# Tuning a minibinder against a LysR substrate-binding domain

The target is a LysR substrate-binding domain-containing protein from Pseudomonadota.

Target sequence: MPRISTCNPCGCFCWPPSTKVWANTSAVVQFLPRDLAQFLSHNRQVRISLEEALSEATIDAVETGRADIGVFADNVPAPGLETFAYRTDQLVLLVPPDHPLAGLDTIAFVDTLDFDYVALNQGSSLLRRLTDAAHRASKVLNVRIQVSSFDGICRMIEAGLGIGVLPRAAVRPELLGAGLRAIELSDAWARRTLYLGVKSRGGLAPEALRLFEFLSGQPPVG

Starting sequence of the 64-residue minibinder: SKEFVEKLRKELDEAVDKAKAAFKAESKRLKDEGDEDALEYLYLAFNPINSAFYNTREEIEALA

All the structures and binding effects described here come from computer prediction, and none has been measured in a laboratory.

## The middle of helix 2

What happens when S51→I and Y54→E are made together on the binder's second helix? In the starting design, S51 hydrogen bonds to both the backbone and side chain of the target's T83, while Y54 lies against E82 and F84 on the same target strand. The variant ranks far worse and is dropped. No reliable bound arrangement emerges, so the cause is uncertain: isoleucine cannot make serine's side-chain hydrogen bonds, and glutamate may be repelled by E82.

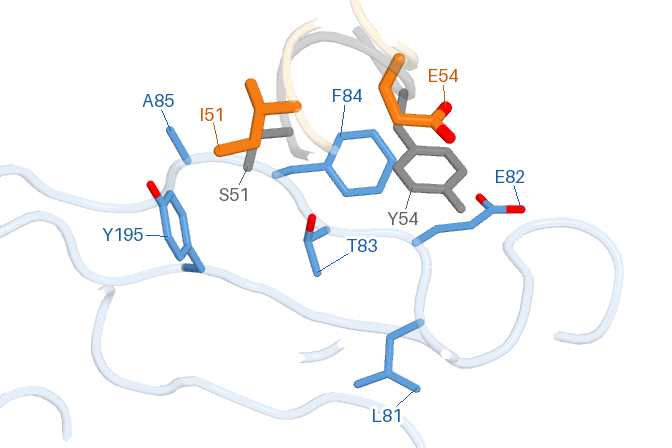
The binder's S51→I and Y54→E are shown by target residues E82, T83 and F84, with old side chains gray, new ones orange and the target blue. Dashes in these pictures mark polar contacts in a single prediction; the text goes by what most predictions agree on, which may be fewer bonds.

How does the binder take F23→Y with N47→M? F23, on helix 1, rests on the target's P77 and P79. N47, on helix 2, hydrogen bonds to the target backbone at D74 and V76 and touches Y195. Computed binding drops steeply, and neither mutation is kept. The binder has no dependable placement on the target. Losing the amide that holds the target's loop is a plausible cause, though the added hydroxyl at position 23 could also contribute.

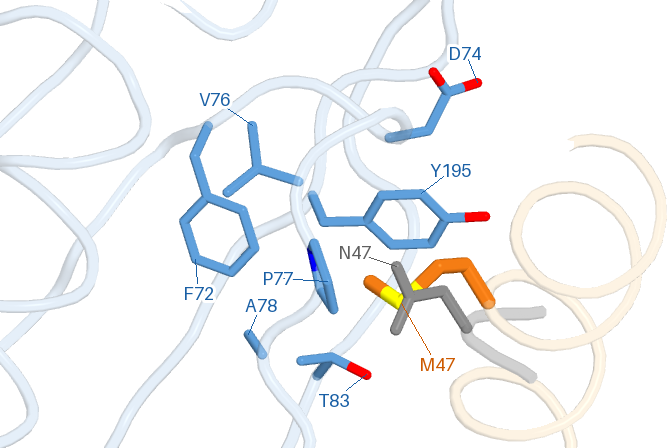
N47→M on the binder is shown among the target's D74, V76, A78 and Y195.

What does removing a single hydroxyl, with Y43→F, do? The binder's Y43 sits on helix 2 against N75 and P77 of the target loop. The ranking hardly moves, so the starting design remains the current lead. Phenylalanine keeps the P77 contact and gives up N75. Nearby, the binder's F46 reaches P77 while its F23 leaves P79, part of a reshuffle that may roughly balance out.

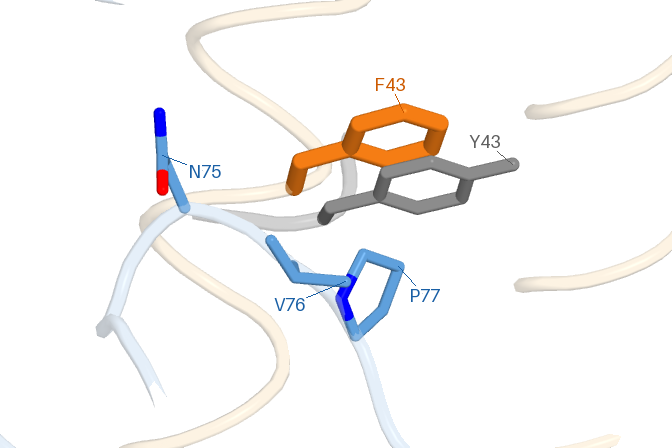
The binder's Y43→F appears beside target residues N75, V76 and P77.

And what about Y43→L paired with E58→D? This replaces the ring lying on the target's N75 and P77, and shortens a glutamate farther along helix 2 that leans on the target's R201 and forms a salt bridge with it. Predicted binding is about the same, and the pair is not adopted. L43 still touches P77 and D58 still pairs with R201, which suggests that smaller side chains can do much the same jobs.

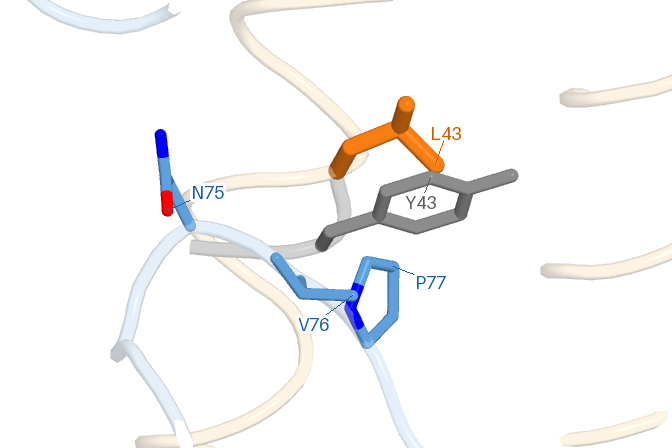
Y43→L on the binder is shown with the target's N75, V76 and P77.

Where does the combination of L44→V and F46→Q land? Both binder residues face the target loop from helix 2, with L44 against D74 and N75, and F46 against P79. The pair is predicted to diminish binding sharply and is discarded. The modelled complex is too uncertain to read contacts from. Valine has less reach than leucine and suits helices less well, while glutamine offers proline no aromatic face, so either could be responsible.

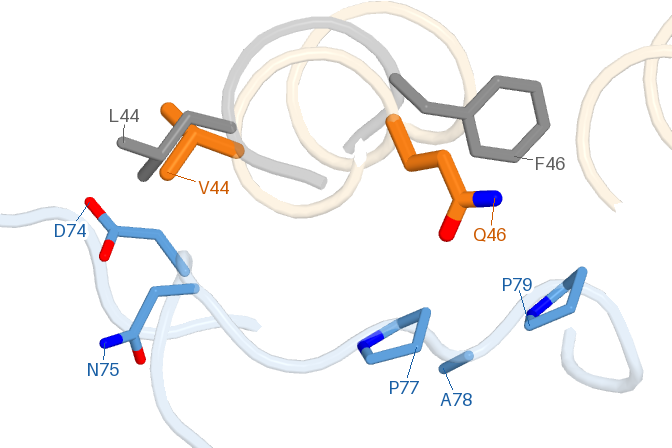
The binder's L44→V and F46→Q are overlaid on the earlier design's pose, near target residues D74, N75 and P79.

How does S51→T fare on its own? The binder's serine uses its hydroxyl to hold the backbone and side chain of the target's T83. The variant ranks level with the current lead, so serine stays. Threonine keeps the side-chain hydrogen bond, loses the one to the backbone, and nestles against the target's T83, F84 and Y195. The added packing may make up for the missing bond.

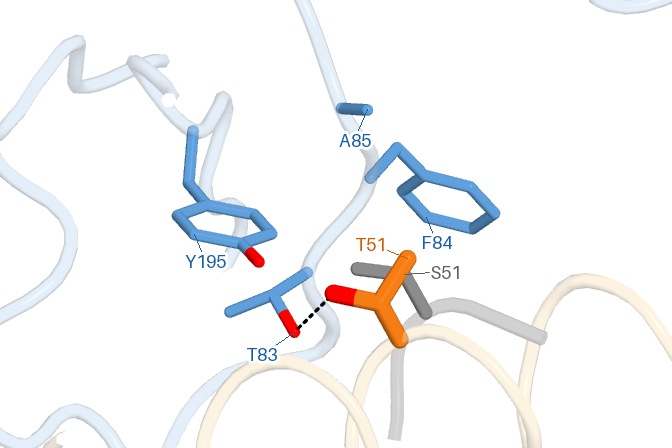
S51→T on the binder is shown against the target's T83, F84 and Y195.

## Along the target's strand and loop

What comes of trading a charge for a small hydrophobic group, with E58→V? The binder's E58, toward the end of helix 2, lies along the target's R201 and pairs with its charge. Computed binding goes up, and this variant becomes the current lead. V58 touches the target's F84, R201 and P219, while the binder's E61 takes over the salt bridge and its E40 gains one with the target's R136. Valine probably helps by covering a nonpolar patch while R201 still finds a partner.

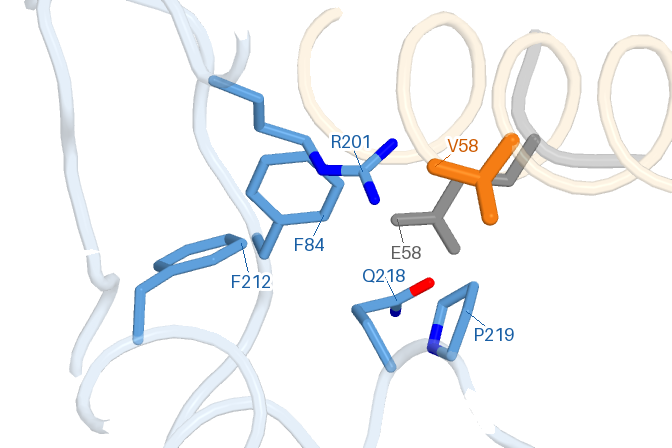
The binder's E58→V is shown with target residues F84, R201 and P219.

With V58 in place, what is the effect of Y43→R? The binder's tyrosine still lies on the target's N75 and P77. There is no appreciable change in rank, and tyrosine is retained. Arginine touches P77, and the binder's F46 and N47 gain loop contacts as its F23 and E40 lose some of theirs. Since phenylalanine, leucine and arginine all serve, position 43 seems to need little more than some hydrocarbon to lay against the proline.

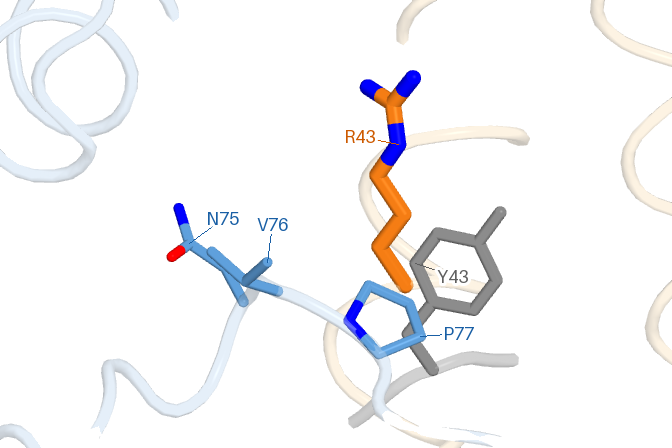
Y43→R on the binder appears next to the target's N75, V76 and P77.

What follows when a large ring gives way to a small side chain, in Y54→S? The binder's Y54 covers E82 and F84 on the target strand. This mutation is predicted to boost binding and joins V58 in the current lead. Serine still touches both residues and adds a hydrogen bond to the target's T83 backbone, while the binder's N50 gains one to the backbone of A78. A hydroxyl held close to the helix seems well placed to meet the strand's polar backbone.

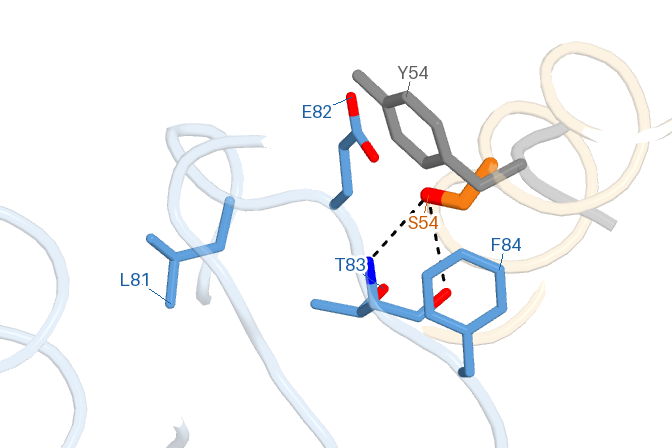
The binder's Y54→S is shown along target residues E82, T83 and F84.

How do N47→Y and E61→D perform together? The binder's N47 holds the target backbone at D74 and V76 and touches Y195, and its E61, near the end of helix 2, pairs with the target's R201. The variant ranks far below the current lead and is set aside.

The contacts do not readily explain this. Y47 fits against the target's F72, D74, V76, P77, T83 and Y195 and hydrogen bonds to the backbone of V76 and A78, while D61 keeps the salt bridge. The bulky ring may disturb its neighbors, since the binder's L44 loses N75 and its N50 loses the bond to A78.

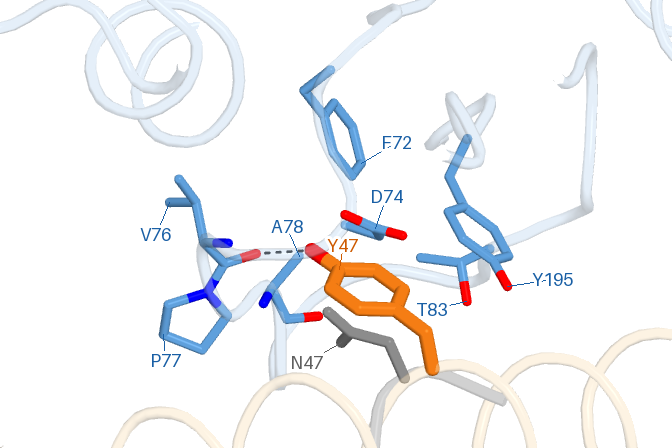
N47→Y on the binder is shown among the target's F72, D74, V76, A78 and Y195.

What if E61→D comes with S54→G instead? The binder's S54 touches the target's E82 and F84 and bonds to the T83 backbone, and E61 is the partner of R201. Computed binding falls a long way, so the current lead stands. D61 again holds R201, but glycine only grazes T83 and F84, and the binder's N55 slips off F84. Glycine removes the bonding hydroxyl and tends to loosen helices, both plausible costs.

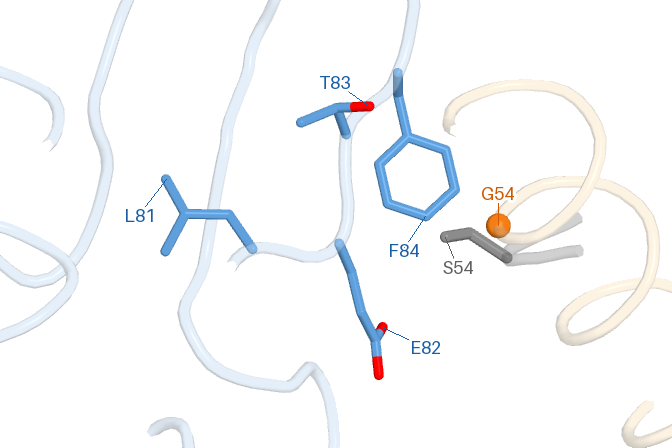
The binder's S54→G appears beside target residues E82, T83 and F84.

How does a hydrophobic residue do at the same spot, with S54→L? Once more the mutation replaces the serine that bonds to the target's T83, between E82 and F84. A large loss of binding is predicted, and serine is kept. No trustworthy docking emerges. Size alone is an unlikely explanation, because tyrosine is accommodated here. Leucine lacks the hydroxyl, and its branched shape may fit the strand less well than a flat ring does.

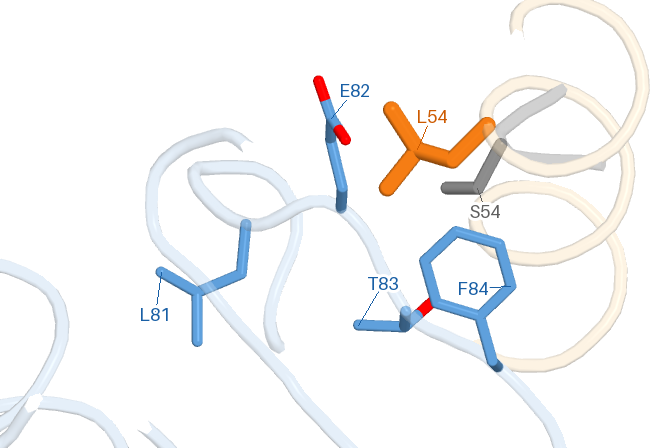
S54→L on the binder is laid onto the earlier design's pose, by the target's E82, T83 and F84.

What does E61→D do by itself? The binder's glutamate forms a salt bridge with the target's R201. Predicted binding is essentially unchanged, and E61 stays. Aspartate makes the same bridge, so either length of acid appears to serve. This points to N47→Y and S54→G as the likely sources of the large losses in the two paired variants.

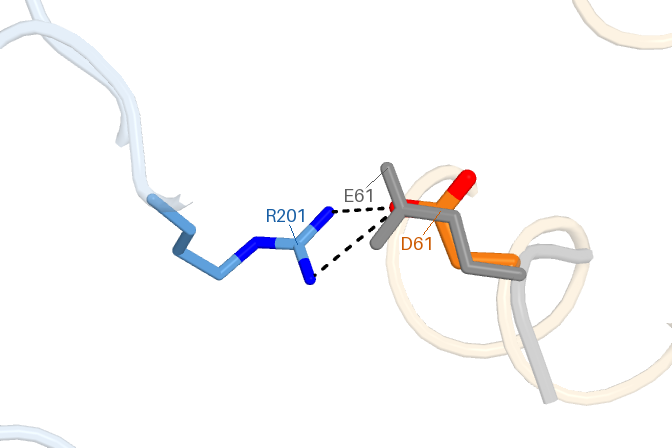
The binder's E61→D is shown with the target's R201.

## The rim of the interface

What happens with K24→Y on helix 1 and Y41→D on helix 2? Neither of the original binder residues has a consistent contact with the target. The variant ranks better, and both mutations pass into the current lead. Y24 rests on the target's P79, and D41 forms a salt bridge with the target's R136. The binder's D37 also gains hydrogen bonds to H135 and R136, although it comes near the like-charged D132 on that target helix. Ring packing and charge pairing could both help, but their shares cannot be separated.

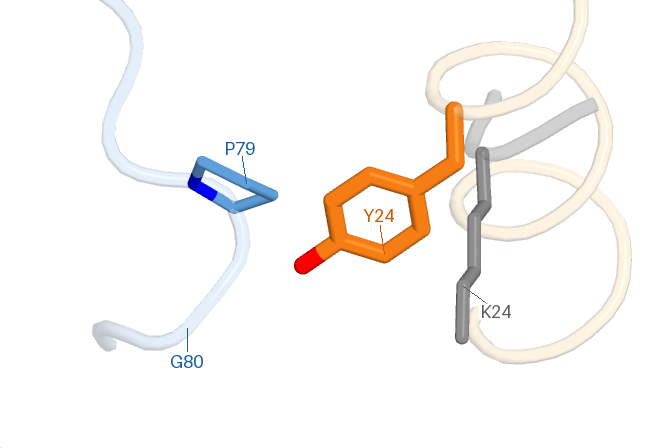
K24→Y on the binder appears next to target residues P79 and G80.

How does the design respond to E40→I? In the current lead, E40 on helix 2 hydrogen bonds to the target's N75 and pairs with R128, but also lies against the negatively charged D132. Computed binding holds about steady, and the mutation is not taken up. Isoleucine only brushes N75 and D132, and the binder's distant E61 loses its salt bridge. Relief from charge repulsion may offset the lost attractions.

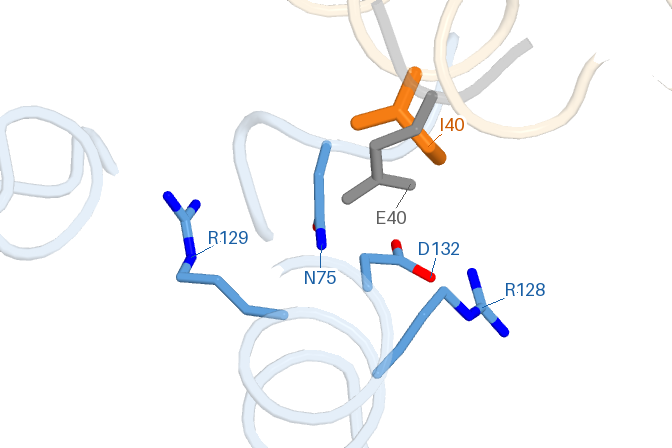
The binder's E40→I is shown near the target's N75, R128 and D132.

What about placing a positive charge beside an aspartate, with L44→K? The binder's L44 sits against the target's D74 and N75. Predicted binding goes down, so leucine remains. Lysine does form a salt bridge with D74, but it no longer touches N75. The binder's E40 also loses its hydrogen bond to N75, and D37 exchanges its hydrogen bonds to the target's H135 and R136 for a salt bridge with R136. The new charge pairs, which must compete with water, may not repay those losses.

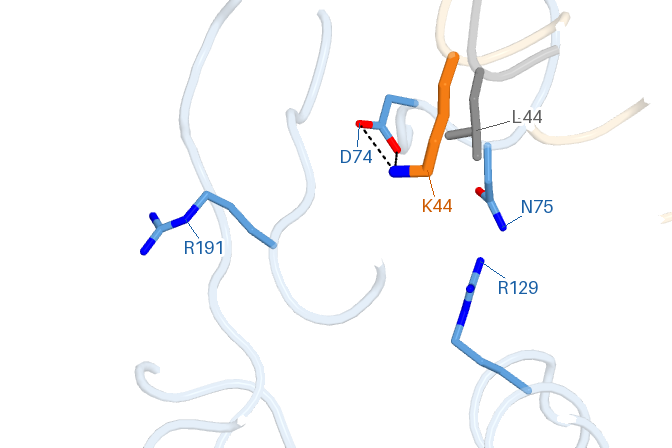
L44→K on the binder is shown with target residues D74, N75, R129 and R191.

What does lengthening an amide, with N55→Q, do? The binder's N55, on helix 2, touches the target's F84 and hydrogen bonds to Q218. The two designs rank about equally, and asparagine stays. Glutamine preserves the bond to Q218 but leaves F84, and the binder's E61 parts from R201. Neither lost contact seems decisive in this setting.

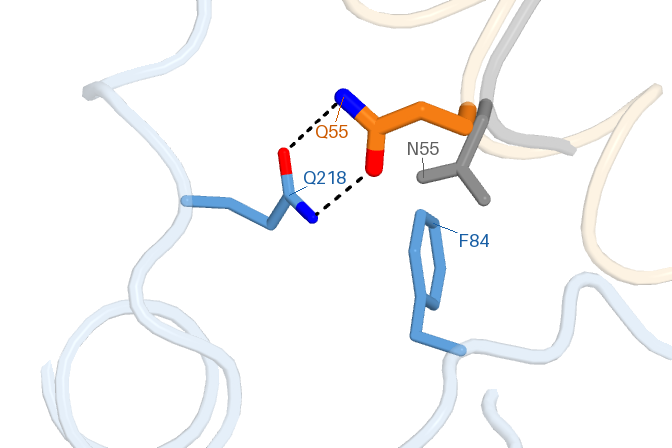
The binder's N55→Q appears beside the target's F84 and Q218.

## The interface as a whole

The best design overall carries K24→Y, Y41→D, Y54→S and E58→V. It ranks far better than the starting design, and its interface is predicted with confidence.

Its sequence is: SKEFVEKLRKELDEAVDKAKAAFYAESKRLKDEGDEDALEDLYLAFNPINSAFSNTRVEIEALA

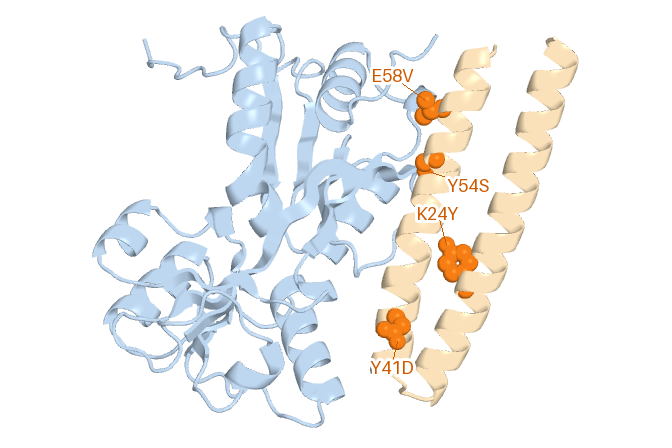
The whole complex is shown with the target pale blue, the binder pale orange and the side chains that differ from the start as orange spheres.

The predictions favor a helix that offers compact polar side chains to the target's backbone from D74 to T83. Asparagines at binder positions 47 and 50 and serines at 51 and 54 supply these hydrogen bonds, with threonine tolerated at 51.

Around that center, they favor nonpolar packing: aromatic rings at binder positions 23, 24 and 46 by the target's prolines, leucine at 44 against D74 and N75, and valine at 58 beside F84 and P219. Acids at binder positions 41 and 61 meet the target's R136 and R201, although the benefit of D41 is seen only together with Y24. Binder positions 40, 43 and 55 allow some freedom.

The predictions argue against methionine or tyrosine at binder position 47, glycine or leucine at 54, and lysine at 44, as well as the pairs S51→I with Y54→E and L44→V with F46→Q. The designs that rank best keep the central backbone hydrogen bonds intact and add contacts around them.